Scientist: The target is a bacterial dTDP-4-dehydrorhamnose 3,5-epimerase: MRFETTSLTDALIIHPVLHQDERGSFSRVFCAETFRAHGLRDVFPQTNHSTNLTRGTLRGMHFQNAPNAEVKLVRAVHGAIFDVIIDLRPDSPSLGKWQGFELSDTNRHILYVPEGFAHGFQTLTDGAEVTYQVSHPYVPGAEGGVRWDDPAFAIDWPLPVSVISAKDREWPFWQG

The starting minibinder is: NLSNLTADMREFVSLYEQLKRAEARSSGGGEISDDYSSDEGNTLEAQLRRRIRRLKWQMKYAVYDEQERRRRQ

Colleague: Every structure and effect on binding here is computed, not measured.

Scientist: Is D35K/E68D worth making in the binder? Loop residue Asp35 rests on target Phe101 and hydrogen-bonds to Glu102's backbone, while Glu68, in helix 2, grazes target His78.

Colleague: Probably, yes. A gain in binding is predicted, so this design becomes the reference we build on. Lys35 has no lasting partner, and binder Tyr36 trades contacts with target Trp98 and Asp156 for packing against Gly100. The shorter Asp68 hydrogen-bonds to target His78, which may outweigh the losses.

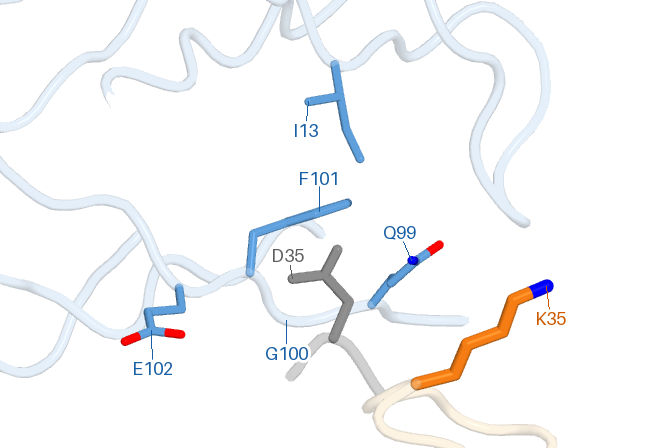
D35K near target Phe101 and Glu102, with the old side chain gray, the new one orange and target residues blue. Dashes in these pictures mark polar contacts in a single prediction; the discussion ignores those that don't recur across predictions.

Scientist: Which way does affinity move with D65N/D68E? In helix 2, Asp68 has that histidine bond, and Asp65 forms a salt bridge with target Arg55 while contacting Thr125 and Asp126.

Colleague: Downward, in the prediction. Glu68 still bonds to target His78, and Asn65 bonds to the target backbone at Leu124 and Asp126. The salt bridge is gone, though, and losing that charge pair may be the cost.

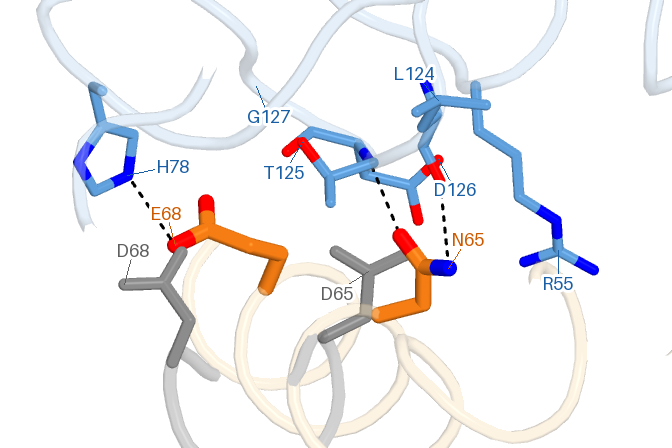
D65N/D68E beside target Arg55, His78 and Asp126.

Scientist: How does K35N/K56M affect the thermodynamic favourability of binding? Neither binder lysine holds a steady target contact.

Colleague: It is predicted to be about unchanged, so the reference stays. Met56 finds no partner, while Asn35 picks up target Phe101 and the Glu102 backbone. Binder Asp34 now sits near the similarly charged target Glu102, so gains and losses may cancel.

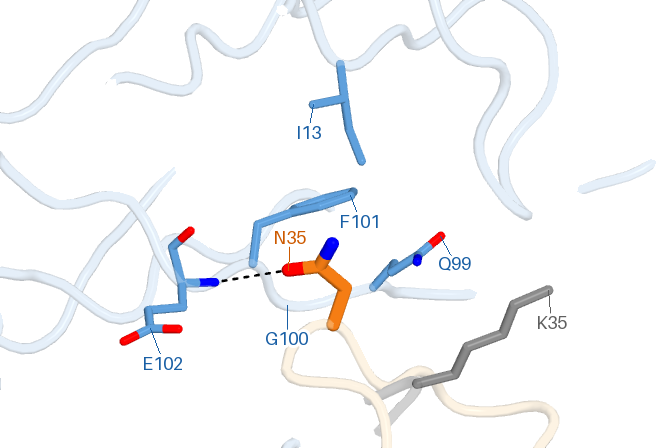
K35N beside target Gln99, Phe101 and Glu102.

Scientist: Is R53S/W57K worth it? In helix 2, Arg53 pairs with target Asp156, and Trp57 lies against target Phe82, Glu102, Leu124 and Pro158.

Colleague: Probably not; binding is predicted to fall sharply. No reliable bound arrangement emerges. Putting a charge on a largely hydrophobic patch while removing a salt bridge is a plausible cause.

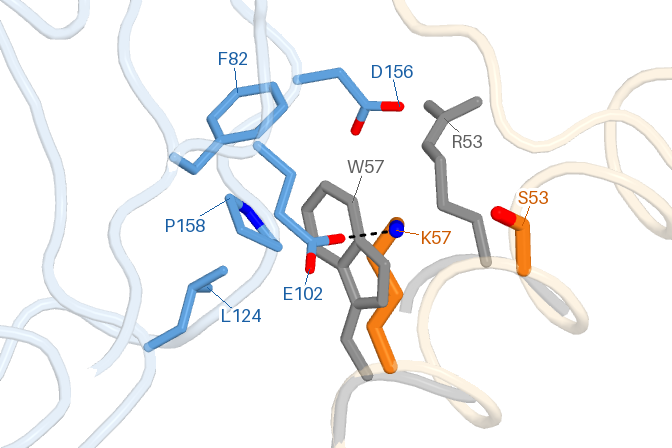
R53S/W57K with target Phe82, Leu124, Asp156 and Pro158.

Scientist: Where does affinity go with S38Y/Y64G? Loop residue Ser38 touches target Lys97 and bonds to Trp98's backbone. Tyr64, in helix 2, rests on target Thr125 and hydrogen-bonds to Asp105 and Gly79's backbone.

Colleague: Steeply downward, by prediction, and the binder's placement becomes uncertain. Tyrosine may crowd the loop, while glycine removes the ring and could loosen the helix.

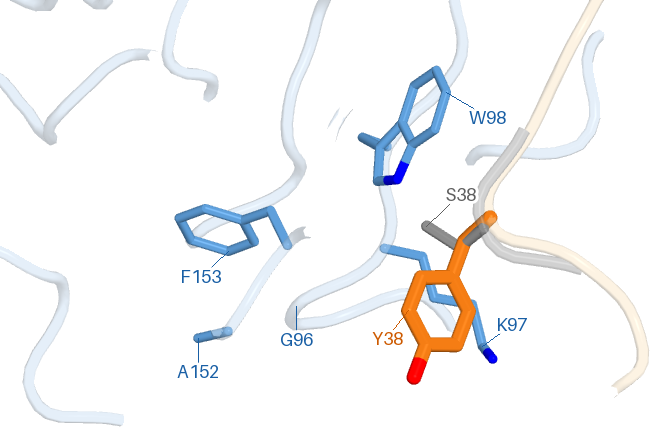
S38Y near target Lys97 and Trp98.

Scientist: What does A7S/K35N/W57F do to the favourability of binding? Ala7, in helix 1, and Lys35 lack steady target contacts, while Trp57 covers the hydrophobic patch.

Colleague: It is predicted to go up, making this the reference. Phe57 touches the same residues as tryptophan, and Ser7 has no partner. Asn35 contacts target Gln99, Phe101 and Glu102, and binder Tyr36 regains target Trp98 and the Asp156 backbone. The smaller ring may fit better, but its effect isn't isolated.

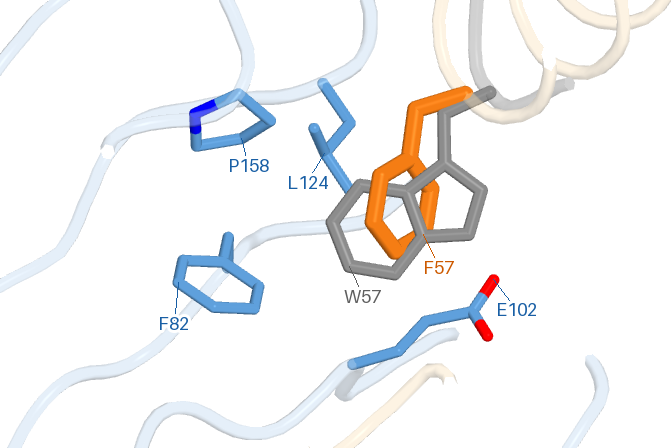
W57F against target Phe82, Glu102, Leu124 and Pro158.

Scientist: I'm thinking about F57Y/D65Y, where Phe57 covers that patch and Asp65 pairs with target Arg55. Worth it?

Colleague: Probably not; a large loss of binding is predicted, with no trustworthy complex to inspect. The added hydroxyl at 57 may suit the greasy surface poorly, and Tyr65 substitutes bulk for a complementary charge.

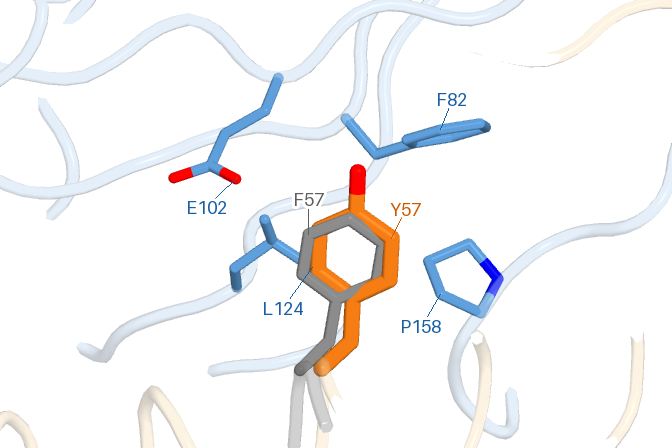
F57Y with target Phe82, Glu102, Leu124 and Pro158.

Scientist: Which direction does affinity take with Y64H/D65H? Tyr64 contacts target Gly79, Asp105 and Thr125, and Asp65 meets target Arg55, Thr125 and Asp126.

Colleague: Far downward, as computed, and the new contacts can't be assigned. Histidine is shorter than tyrosine and lacks aspartate's negative charge, so both the Asp105 bond and the Arg55 bridge to the target may fail.

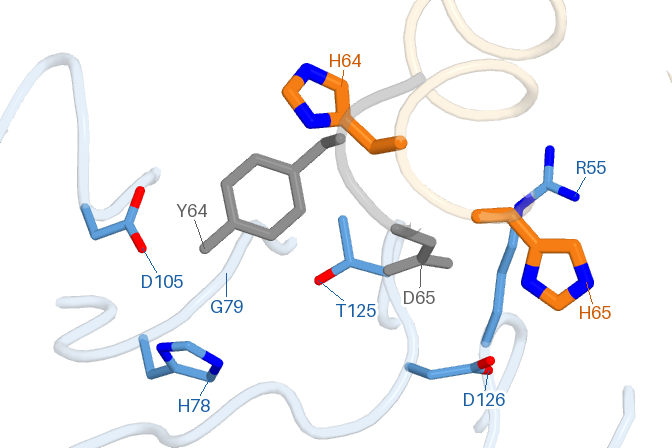
Y64H/D65H among target Arg55, Gly79, Asp105 and Thr125.

Scientist: How is binding favourability affected by K60M/Y64F/D68N? Along helix 2, Lys60 pairs with target Glu102, Tyr64 bonds to target Gly79 and Asp105, and Asp68 bonds to target His78.

Colleague: It is predicted to drop greatly, leaving no dependable binding geometry. These replacements roughly preserve size but remove charges and a hydroxyl, suggesting that shape alone isn't enough here.

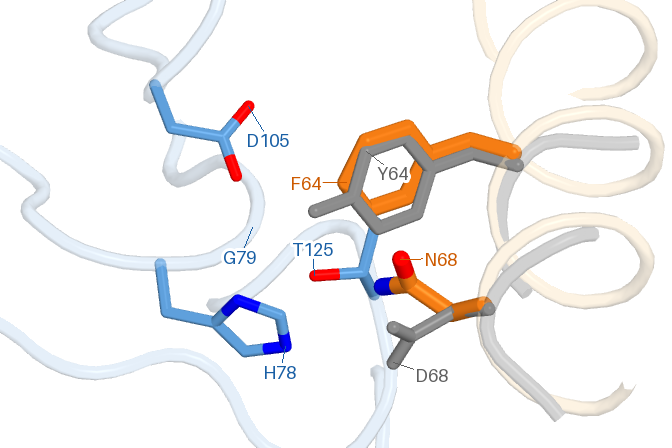
Y64F/D68N near target His78, Gly79 and Asp105.

Scientist: Would N1D/G28T be worthwhile? Asn1, at the binder's tip, only brushes target Arg55, and loop residue Gly28 has no regular partner.

Colleague: Probably, yes. Binding is predicted to improve, and this becomes the reference. Neither new residue touches the target consistently, so the contacts don't explain the gain.

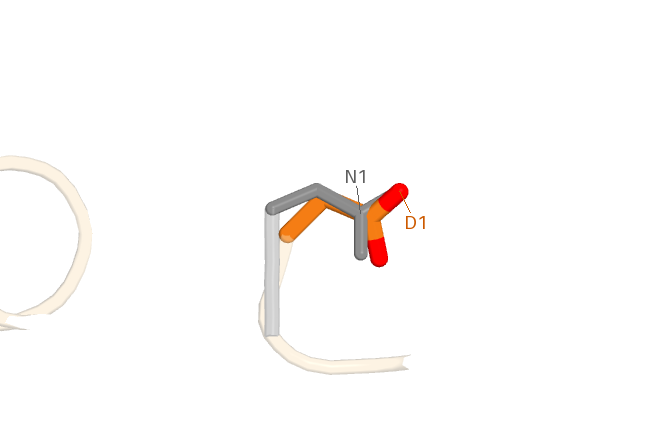
N1D, with no target residue close enough to draw.

Scientist: Which way does Y36R/K60V send affinity? Loop residue Tyr36 nestles against target Phe82, Trp98 and Asp156 and pairs backbones with Gly100. Lys60 forms a salt bridge with target Glu102.

Colleague: Strongly downward, the prediction says, without a credible docked structure. Arginine may be a poor substitute among aromatic neighbours, and valine can't maintain the salt bridge.

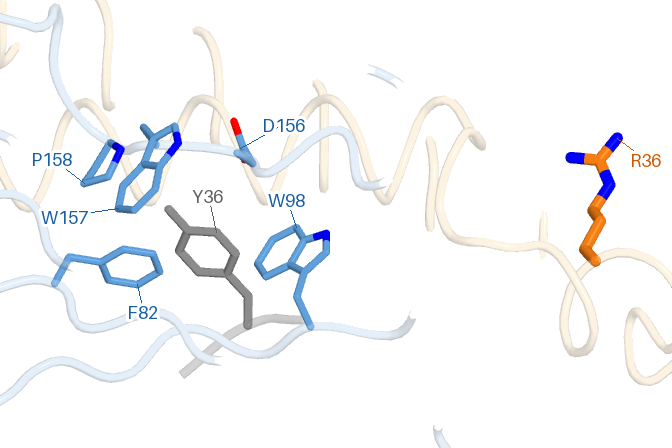
Y36R laid onto the earlier design's pose, near target Phe82, Trp98 and Asp156.

Scientist: What happens to thermodynamic favourability with N35D/K56R/F57R? Asn35 contacts target Gln99, Phe101 and Glu102, Lys56 is unengaged, and Phe57 sits on the hydrophobic patch.

Colleague: It is expected to go down. Asp35 loses the bond to target Gln99, and Arg56 stays unengaged. Arg57 forms a salt bridge with target Glu102 and keeps Leu124, but gives up Phe82 and Pro158. The charge pair probably doesn't repay the lost packing.

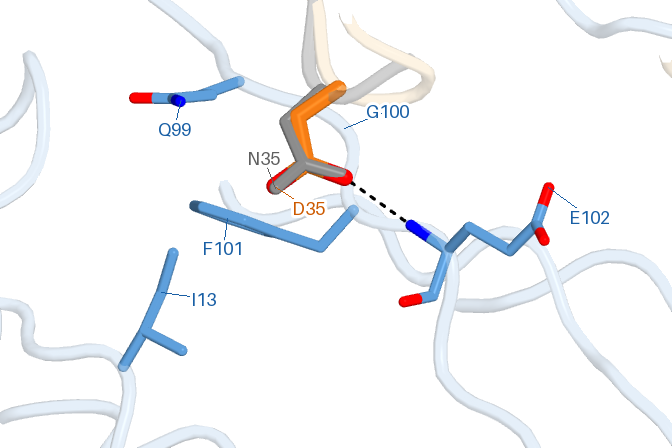
N35D beside target Gln99, Phe101 and Glu102.

Scientist: Is N35S/S38E/D39E worth making in the loop? Asn35 has those same partners, Ser38 bonds to target Trp98's backbone, and Asp39 pairs with target Lys97.

Colleague: Probably not; predicted binding falls a long way. Ser35 disengages, Glu38 touches target Trp98 without the hydrogen bonds, and Glu39 hardly reaches target Lys97. Binder Tyr36 loses contacts too. Even with the charge at 39 conserved, the longer side chains may push the loop out of alignment.

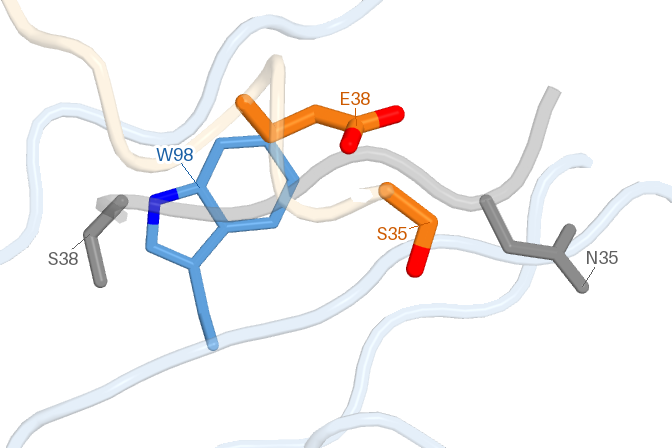
N35S/S38E near target Trp98, with the old binder laid onto the new pose.

Scientist: Where does affinity move with G29S/D34L/K56M? Gly29 and Lys56 have no stable target partners, and loop residue Asp34 lies near the negative charge of target Glu102.

Colleague: Upward, by prediction, so this is now the reference. Leu34 rests against target Glu102, while Ser29 and Met56 make no lasting contact. Exchanging repulsion for packing is the likeliest explanation, although the other replacements may contribute.

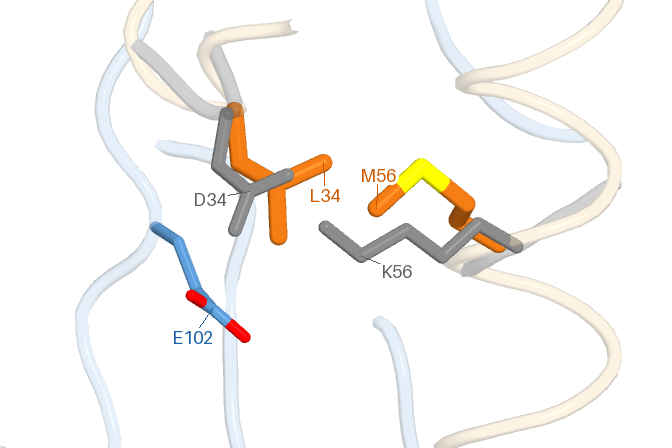
D34L/K56M with target Glu102.

Scientist: How does L34I/Y64S/D65A change the favourability of binding? Leu34 touches target Glu102, while Tyr64 and Asp65 engage the target loops bearing Arg55, Gly79, Asp105 and Thr125.

Colleague: It goes down heavily in the prediction. Ile34 keeps its contact, but Ser64 and Ala65 let go, and Asp68 loses target His78. The small side chains seem unable to anchor this end of the helix.

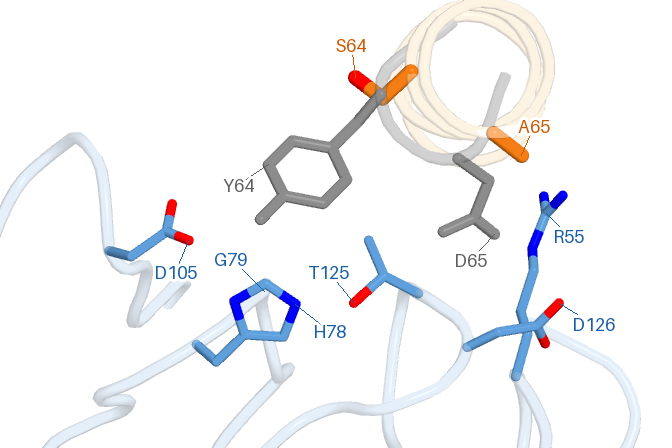
Y64S/D65A near target Arg55, His78, Asp105 and Thr125.

Scientist: Is Y36E/F57Y worth it? Both binder rings touch target Phe82, with Tyr36 also against target Trp98 and Asp156, and Phe57 against target Glu102, Leu124 and Pro158.

Colleague: Probably not; much weaker binding is predicted. Glu36 instead meets target Ser7 and Gln99, Tyr57 keeps only target Leu124 and Pro158, and binder Asn35 loses its bond to target Gln99. Neither new residue covers target Phe82, suggesting that the aromatic cluster has come apart.

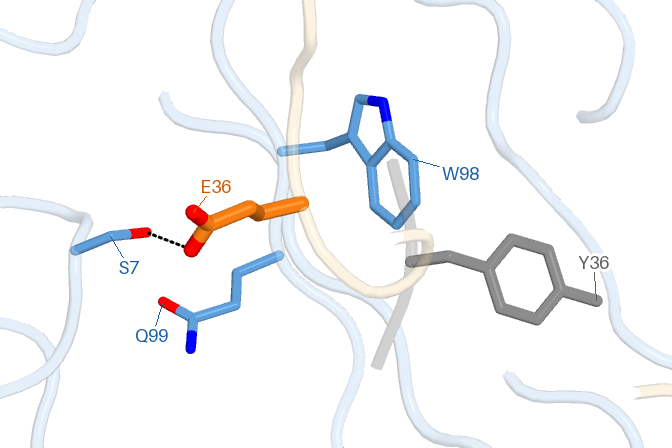
Y36E near target Ser7, Trp98 and Gln99, with the old binder laid onto the new pose.

Scientist: Which design is best overall?

Colleague: The current reference, carrying N1D/A7S/G28T/G29S/D34L/D35N/K56M/W57F/E68D. Its interface is confidently modelled, and it is predicted to bind far better than the start: DLSNLTSDMREFVSLYEQLKRAEARSSTSGEISLNYSSDEGNTLEAQLRRRIRRLMFQMKYAVYDEQDRRRRQ

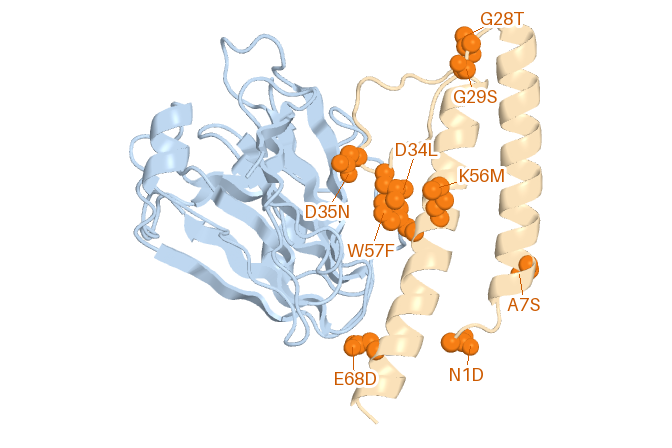
The final complex, with the target pale blue, the binder pale orange and side chains that differ from the start as orange spheres.

Scientist: What does this target want from a binder?

Colleague: The predictions favour a loop hydrogen-bonded along the target strand from Lys97 to Glu102, with uncharged Leu34, compact Asn35 and Ser38, and Asp39 facing target Lys97. They also favour binder Tyr36 and Phe57 as aromatic cover around target Phe82.

Along helix 2, they favour complementary charges: Arg53 and Arg54 for target Asp156, Lys60 for target Glu102, and Asp65 for target Arg55. Binder Tyr61 and Tyr64 combine packing with hydrogen bonds, and Asp68 reaches target His78, though Arg54 and Tyr61 are never varied.

They argue against charge at binder position 36, charge or a hydroxyl at 57, bulk at 38, and giving up Lys60, Tyr64 or Asp65. Because the replacements all come in groups, each single-position preference remains an inference.